# Reading a helical interface: a minibinder for a transcriptional regulator

A lysine stands out among the leucines and alanines of the target's first helix, a positive charge on a largely oily surface. The target is a transcriptional regulator from Actinomycetes, possibly just one domain of it, and the binder was a three-helix protein of 74 residues.

Target sequence: MSDDDALQVALRLKALADPARVKIMSFLFSSPVGEENSGELAATLGLTESTVSHHLSQLRKAGLVESDRRGMNVYHRPHRDAVAALCAVLDPNCCSSSRGPSRRRGARSPRQAR

Starting binder: SSSEEDREIQELLRLLISEGSALFRMFLDIMEDFKKGEFDEKKMDEFLEKLEDFEKLADKVEDMLEKREEERKQ

The predicted pose of the binder on its target:
């Protein structure tokens, strides 16, 4: 365990210190297509696009969200490797003991089948 | 002394990881509730309150690391 690892954990957890940002992460992780644009997030969460964009900026700075521009739209997805790294640092039992069956449904995602 | 300060910093870093682990479990529980269409405001409030305490701990550790670095430059 390094000083750097502990501070990186703290930085990423601090980005979740807002109910909207927790909801954004939850929606992104449960998305059937694995990504959403700002308009879809705003509509689903009952927020303005400006508010959603601000929260996404905070999540990107913390390394929890990836974004890419496709024409006129910007698409967002959870940075899955970063979240997996958090699980690895914080305790593998933290992730494995909570939800075995629901992880299997994620493995049949549209990205692999479609 | 510098040696005692280093030990205190390491103890606080261990505490930070321990508290972070508990918070991450709460976050995963909240995400699972959201996936089921069940949103528990009380659980969210508890998570945010505990995260506030965690932020204070992180700020303390960061301050102590900055102080230690200044002392080492002298």
């Amino acid at each position: 365990m390094s000083d750097d690892d502990a501070l990186q954990v703290a930085l990423r957890l601090k980005a979740l210190a807002d109910p909207a940002r927790v909801k954004i992460m939850s929606f992104l992780f449960s998305s059937p297509v694995g990504e959403e644009n700002s308009g879809e997030l705003a509509a689903t969460l009952g927020l303005t696009e400006s508010t959603v964009s601000h929260h996404l900026s905070q999540l990107r700075k913390a390394g929890l969200v990836e974004s890419d521009r496709r024409g006129m739209n910007v698409y967002h997805r959870p940075h899955r490797d970063a979240v997996a790294a958090l699980c690895a640092v914080l305790d593998p039992n933290c992730c494995s003991s909570s939800r075995g069956p629901s992880r299997r449904r994620g493995a049949r995602s549209p990205r692999q089948a479609r | 002394s510098s040696s005692e300060e280093d030990r205190e910093i390491q103890e606080l870093l261990r505490l930070l990881i321990s508290e972070g682990s508990a918070l991450f479990r709460m976050f995963l529980d909240i995400m699972e509730d959201f996936k089921k269409g069940e949103f528990d405001e009380k659980k969210m409030d508890e998570f945010l309150e505990k995260l506030e305490d965690f932020e204070k701990l992180a700020d303390k550790v960061e301050d102590m690391l900055e102080k230690r670095e200044e002392e080492r430059k002298q």

All structures and changes in binding described here were computed, not measured. Each trial made replacements in the binder and was compared with the working design, the best one up to that point.

## Around the target's Lys14 and Leu90

Trial 1 made L13V+A58S. Binder Leu13 had rested against target Asp3, and Ala58 had grazed target Ala10. Predicted binding was improved, and both replacements entered the working design. Val13 only brushed the target's Asp3 and Ala6, while Ser58 formed a hydrogen bond with its lysine, Lys14. Binder Val61 and Glu62 also settled against target Leu7. A small hydroxyl suits a spot beside a lysine and may have helped, although the two replacements were not separated.

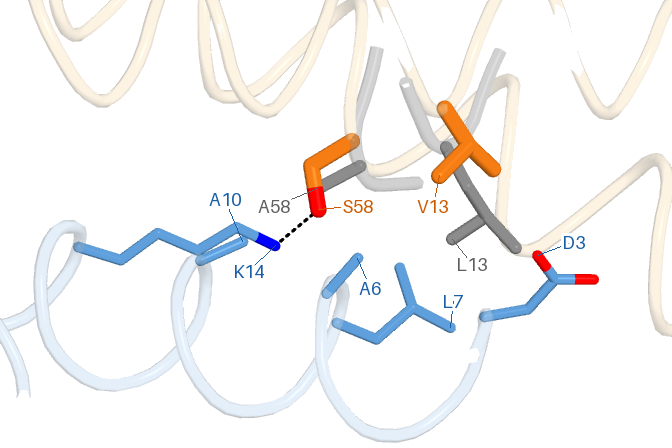
L13V+A58S near target Asp3, Ala6, Leu7, Ala10 and Lys14, with old side chains gray, new ones orange and target residues blue. Only one of the repeated predictions is pictured each time, with dashes for its possible hydrogen bonds; the text follows the consensus of the predictions, so the two can differ.

Trial 2 made I17K+S21A. Ile17 had lain against target Met1 and Ala6, and Ser21 had touched target Leu90 and hydrogen-bonded to its backbone. The modelled interaction got weaker. Lys17 kept only Met1, and Ala21 still touched Leu90 but had no hydroxyl to offer it. Either loss could have mattered in this pose.

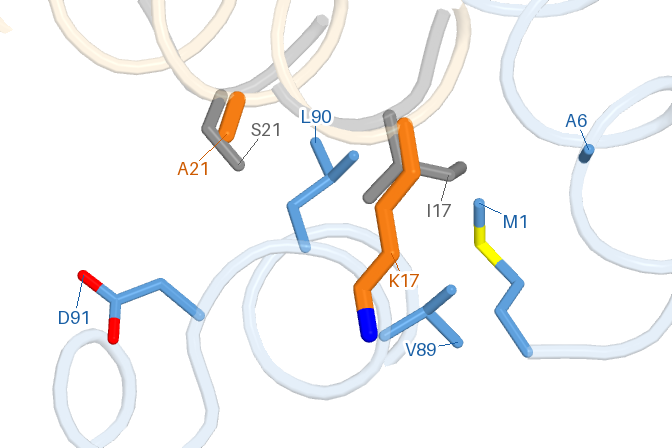
I17K+S21A beside target Met1, Ala6 and Leu90.

## The aromatic face of the binder's first helix

In trial 3, F34Y+D59E changed a ring lying on target Ser26 and Phe27 and an aspartate paired with target Lys14. Predicted affinity was lower. Tyr34 kept the same neighbors, but Glu59 barely reached the lysine. Salt bridges depend on geometry as well as charge, so the longer acid may have fitted poorly, and the new hydroxyl may have added a cost.

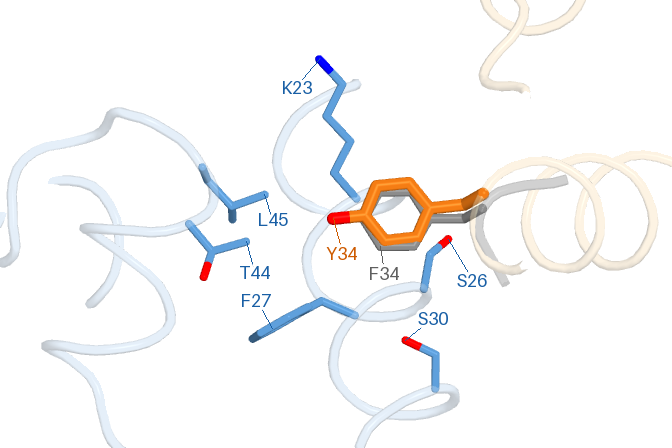
F34Y among target Lys23, Ser26, Phe27 and Leu45.

Trial 4 combined F24M+R68N. Phe24 had nestled among target Leu86, Cys87 and Leu90, and Arg68 had formed a salt bridge with target Asp3. Predicted binding was reduced. Met24 held Leu86 and Cys87 and traded Leu90 for Cys94, while Asn68 made no lasting contact. A short, neutral amide cannot replace an ion pair, which offers one plausible explanation.

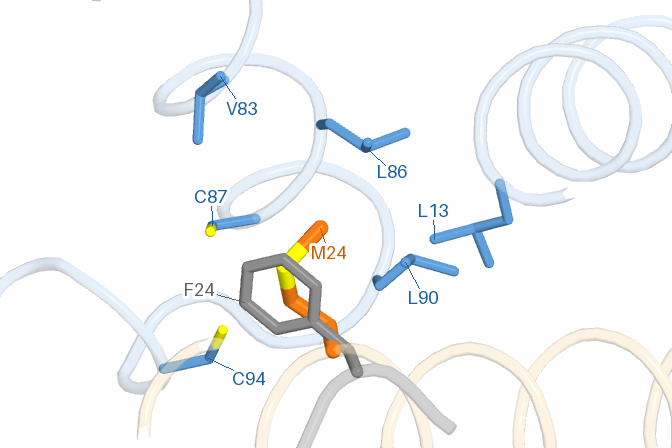
F24M facing target Leu86, Cys87, Leu90 and Cys94.

Trial 5 made F24M+M44R+L51A. Besides Phe24 in its hydrophobic patch, this affected Met44, against target Pro19 and Val22, and Leu51, against target Leu13, Leu16 and Ala17. The modelled interface deteriorated sharply. Met24 kept the patch and added target Leu13, but Arg44 came close to the like charge of target Lys23, and Ala51 reached only Ala17. The hydrogen bond from binder Ser21 also disappeared. Repulsion and lost hydrophobic contact probably compounded each other.

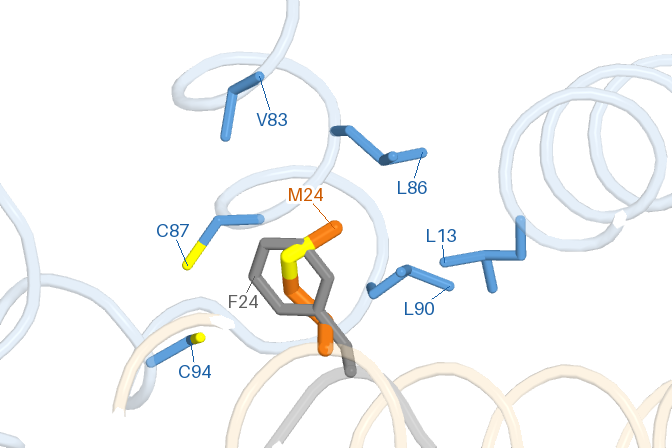
F24M with target Leu13, Leu86, Cys87 and Leu90.

Trial 6 paired I17K+F34Y, where the old residues had touched the target's Met1 and Ala6, and its Ser26 and Phe27, respectively. The pair was expected to hurt binding. Lys17 again lost Ala6, while Tyr34 kept its partners and added target Lys23. Both replacements put polar groups where there had been only hydrocarbon, which may have outweighed the added contact.

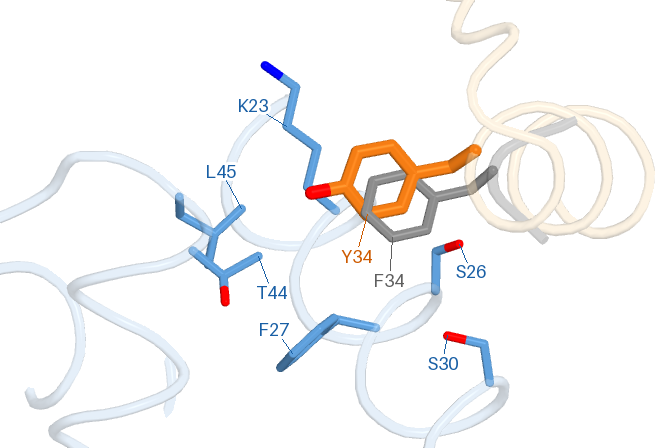
F34Y beside target Lys23, Ser26 and Phe27.

## The surface around target Leu16

Trial 7 made L51V+E55D. Leu51 had spanned target Leu13, Leu16 and Ala17, and Glu55 had leaned on target Lys14. Predicted affinity fell. Val51 reached only Ala17, and although Asp55 gained a salt bridge with Lys14, binder Ser58 lost its hydrogen bond to that lysine. The new ion pair apparently did not make up for what was given away.

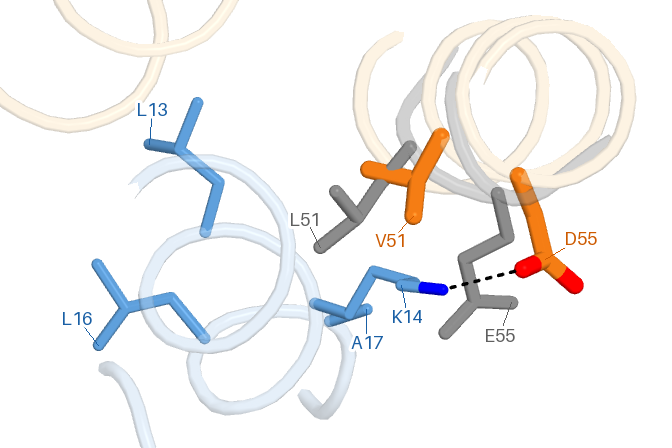
L51V+E55D opposite target Leu13, Lys14, Leu16 and Ala17.

Trial 8 introduced L16W+F27Y+F34Y. Binder Leu16 had touched target Ala6, binder Phe27 had covered target Leu16, Val22 and Met25, and Phe34 had met target Ser26 and Phe27. Predicted binding was greatly reduced. The binder could not be placed reliably, so there were no contacts to interpret. A bulky tryptophan or a hydroxyl pushed into an oily surface could have been responsible.

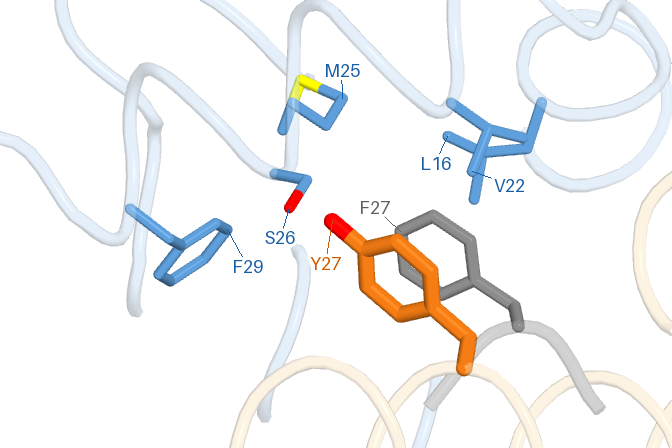
F27Y with target Leu16, Val22 and Met25.

In trial 9, K35M+L48M replaced a lysine with no regular target partner and a leucine lying across target Ala17, Asp18 and Pro19. The modelled interaction weakened. Met35 found target Phe29 and Ser30, and Met48 kept the leucine's neighbors. Elsewhere, binder Leu16 lost target Ala6 and binder Leu51 lost target Leu13, so a gain at the edge may have come at the expense of the fit farther along.

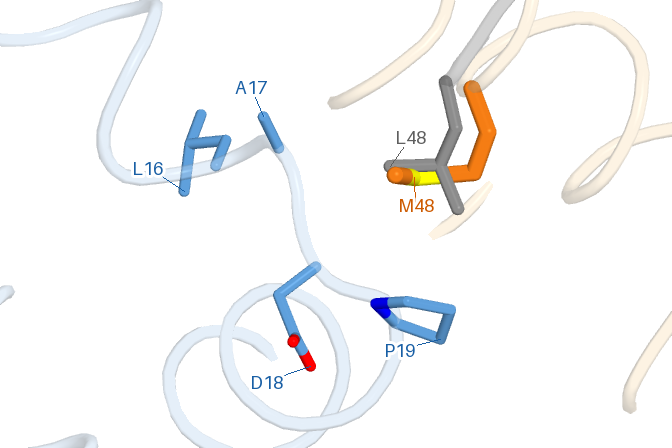
L48M over target Ala17, Asp18 and Pro19.

Trial 10 made F24L+F54D, removing one ring from target Leu86, Cys87 and Leu90 and another from target Ala10 and Leu13. Predicted affinity was much lower, and the model found no dependable arrangement for the complex. Burying a carboxylate against hydrocarbon is costly, which makes Asp54 the likelier cause, though Leu24 cannot be cleared.

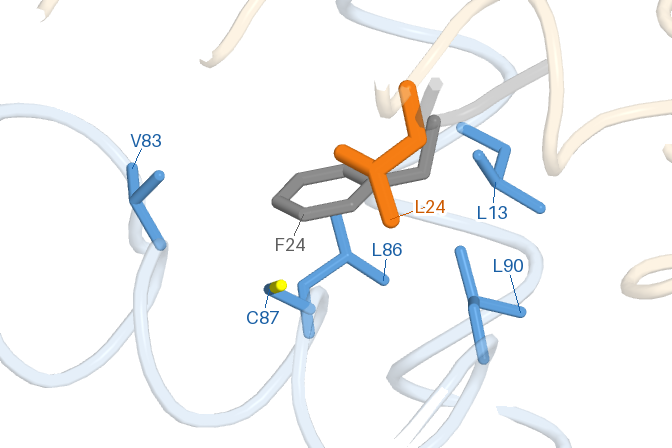
F24L near target Leu86, Cys87 and Leu90.

Trial 11 made F24M+F47Q. Phe24 had occupied the same patch, and Phe47 had pressed on target Leu16 and Val22. The modelled interface improved, and this became the working design. The binder shifted its pose: Met24 now touched target Leu13, Leu16 and Leu86, while Gln47 had no persistent contact. Binder Leu16 moved from target Ala6 onto Val9, Ala10 and Leu13, and Ser21 lost its hydrogen bond in this model.

F24M had appeared in two designs with weaker predicted binding, so its value seems to have depended on its companions. Removing the ring at position 47 may have let the flexible methionine and its helix find a new seat.

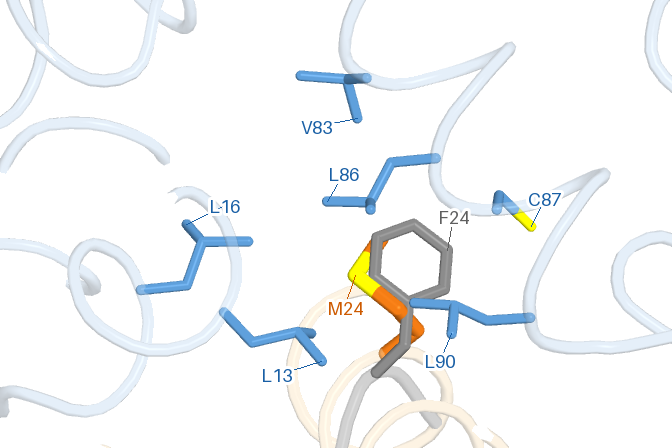
F24M among target Leu13, Leu16 and Leu86.

## Along the target's second helix

Trial 12 made I30F+F39Y+V61I. Ile30 had touched target Val22, Phe39 target Lys23, and Val61 target Ala10. Predicted binding improved again, and all three were carried forward. Phe30 spread across the target's Val22, Lys23 and Ser26, whereas Tyr39 had no stable contact and Ile61 only skimmed Ala10. Binder Leu28 also gained target Cys95, and Phe54 gained target Lys14. The broader cover from Phe30 is an attractive explanation, but no variant isolated it.

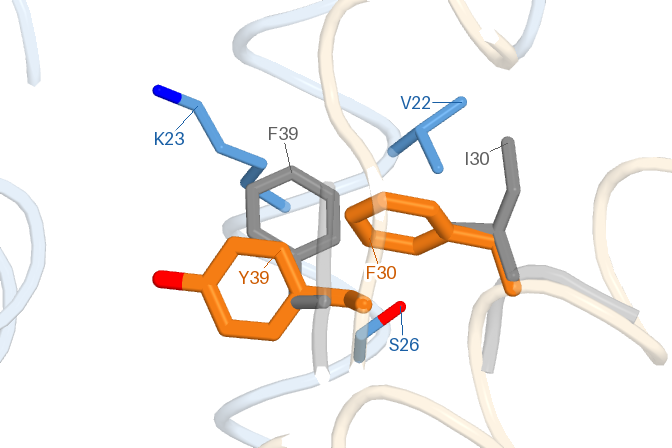
I30F+F39Y by target Val22, Lys23 and Ser26.

Trial 13 made V13E+F34Y. Val13 had lightly touched target Met1 and Ala6, and Phe34 now lay against target Ser26, Phe27 and Leu45. The modelled interaction got much weaker. Glu13 touched Ala6 but sat near the negative charge of target Asp3, and Tyr34 lost Leu45. Binder Arg25 and Leu28 also slipped off target Cys94 and Cys95. Repulsion at one end and poorer packing at the other could both have contributed.

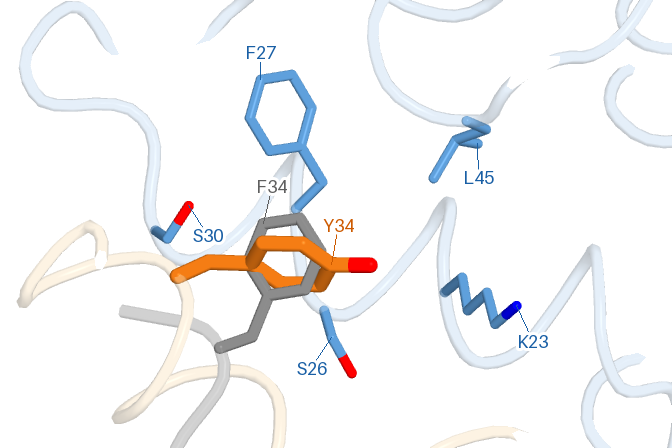
F34Y next to target Ser26, Phe27 and Leu45.

Trial 14 made L48Y+R68Y, replacing the leucine over target Ala17, Asp18 and Pro19 and the arginine paired with target Asp3. Predicted affinity dropped steeply. Tyr48 kept only Pro19, and Tyr68 lay against target Leu7 with no salt bridge. Binder Leu23 and Met24 lost target Leu13 and Leu16, respectively, suggesting that the rings disturbed the seating of the whole binder.

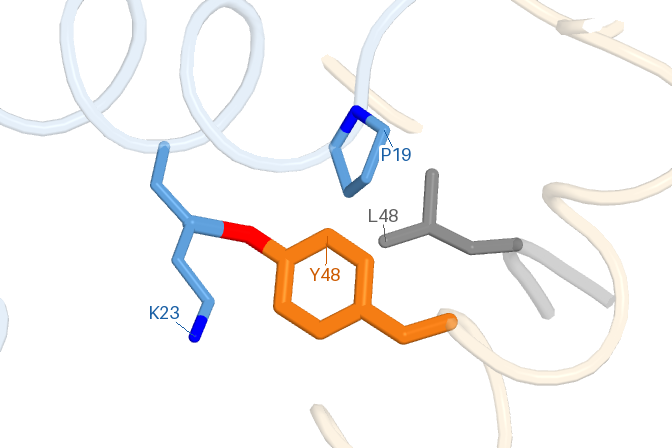
L48Y near target Pro19 and Lys23, with the old binder laid onto the new pose.

## The edges of the interface

In trial 15, K35G+E62M changed a lysine that brushed target Ser30 and a glutamate resting on target Leu7. Predicted binding was essentially unchanged, and the working design was kept. Gly35 and Met62 retained those contacts, although binder Arg25 left target Cys94. Position 62 may have needed only a long side chain to lie against the leucine, with or without a charge.

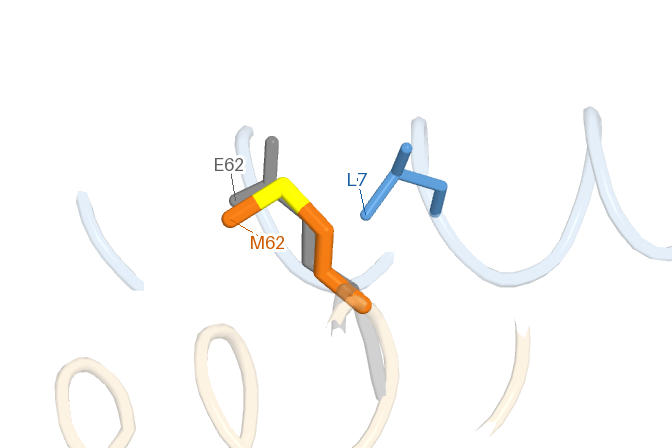
E62M beside target Leu7.

Trial 16 made K36R+E62D. Lys36 had no regular contact with the target, and Glu62 had touched target Leu7. The modelled interface deteriorated markedly. Arg36 stayed free, while Asp62 left Leu7 for a salt bridge with target Lys14, and binder Asp45 paired with target Lys23. Meanwhile, binder Met24 and Phe27 both lost target Leu16. These chemically conservative replacements seem to have traded central packing for peripheral ion pairs.

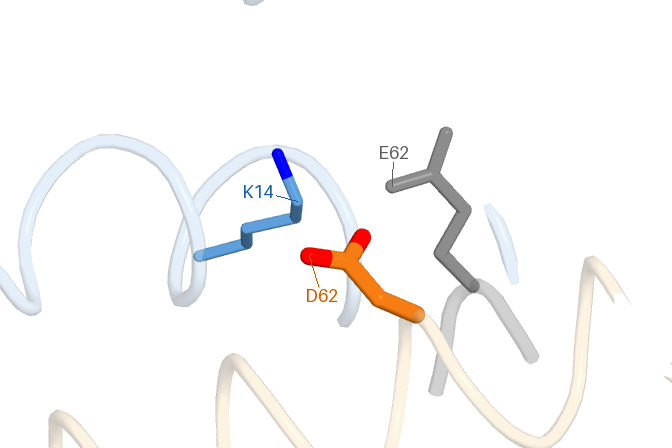
E62D with target Lys14, the old binder being laid onto the new pose.

Trial 17 made I17K+S18A+E69K. Ile17 now touched only target Met1, and neither Ser18 nor Glu69 had a consistent partner. Predicted affinity stayed about level, so nothing was adopted. Lys17 kept Met1 and added target Leu90, while Ala18 and Lys69 remained unengaged. The Ala6 contact that I17K had cost earlier was already gone in the shifted pose, which may explain the tolerance.

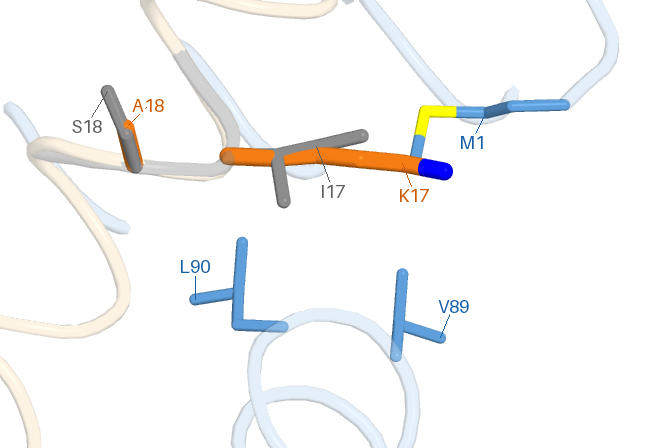
I17K+S18A near target Met1, Val89 and Leu90.

Trial 18 made S21A+K35G+D45K. Ser21 was again hydrogen-bonded to the backbone of target Leu90, Lys35 grazed target Ser30, and Asp45 grazed target Pro19. The modelled interaction was neither clearly stronger nor weaker, and the working design stood. Ala21 rested against Leu90, Gly35 stayed near Ser30, and Lys45 leaned on Pro19. The hydrogen bond appeared dispensable here, unless the new packing offset its loss.

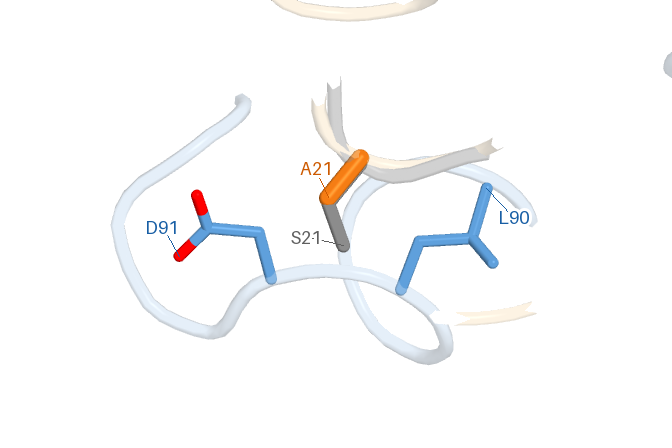
S21A beside target Leu90 and Asp91.

Trial 19 made F34Y+L51A. Phe34 had touched target Ser26, Phe27 and Leu45, while Leu51 no longer had a steady partner on the target. Predicted binding was strongly reduced. Tyr34 again lost Leu45, and Ala51 touched target Ala17. Binder Leu16 came away from target Val9 and Leu13, and Met24 also lost that leucine. Leu51 may have supported the binder's own fold, though the tyrosine could equally have been at fault.

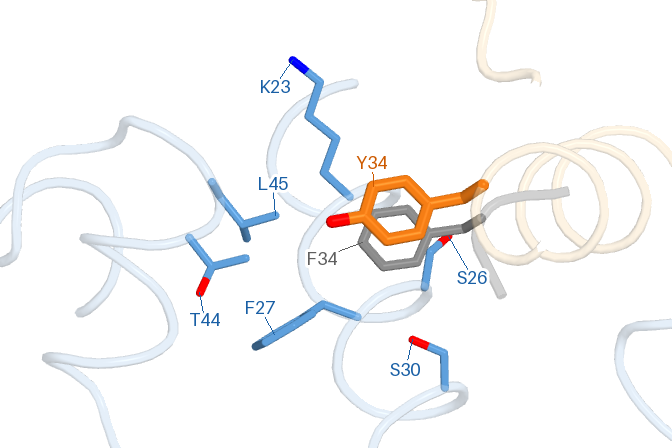
F34Y facing target Ser26, Phe27 and Leu45.

## The interface as a whole

The best design came from trial 12 and carried L13V+F24M+I30F+F39Y+F47Q+A58S+V61I. Its predicted binding was far better than that of the starting binder, and its interface was modelled with confidence.

Final binder: SSSEEDREIQELVRLLISEGSALMRMFLDFMEDFKKGEYDEKKMDEQLEKLEDFEKLSDKIEDMLEKREEERKQ

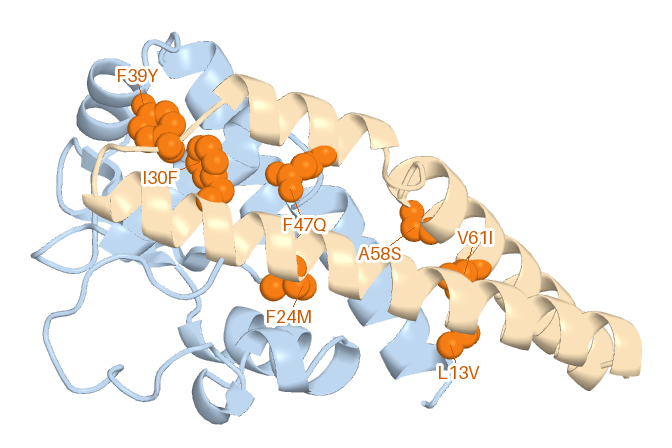
The final complex, with the target pale blue, the binder pale orange and side chains that differ from the start shown as orange spheres.

The predictions favored hydrophobic cover of the target's Leu13 and Leu16, supplied by binder Leu16, Leu23, Met24, Phe27 and Phe54. Methionine at position 24 was favored only alongside Gln47. On the target's second helix, they favored Phe30, Met31, Phe34 and Met44 from the binder, with Leu48 over the preceding loop. Every design with tyrosine at position 34 had weaker predicted binding, as did those that replaced Leu48 or shortened Leu51, although none of these replacements was tried alone.

Around that center, the best model matched charges: binder Arg68 with target Asp3, Arg25 with target Asp91, and Glu41 with target Lys23. It had a small serine at position 58 and a long side chain at 62 to reach target Leu7. Binder positions 17, 21 and 35 looked more forgiving in the final pose.

The predictions argued against an acid at position 13 near target Asp3, a base at 44 near target Lys23, a charge in place of Phe54, and added bulk or polarity at 16 and 27. Above all, they favored keeping the hydrophobic center seated, since new salt bridges to target Lys14 did not rescue designs that had lost contact with the target's Leu16.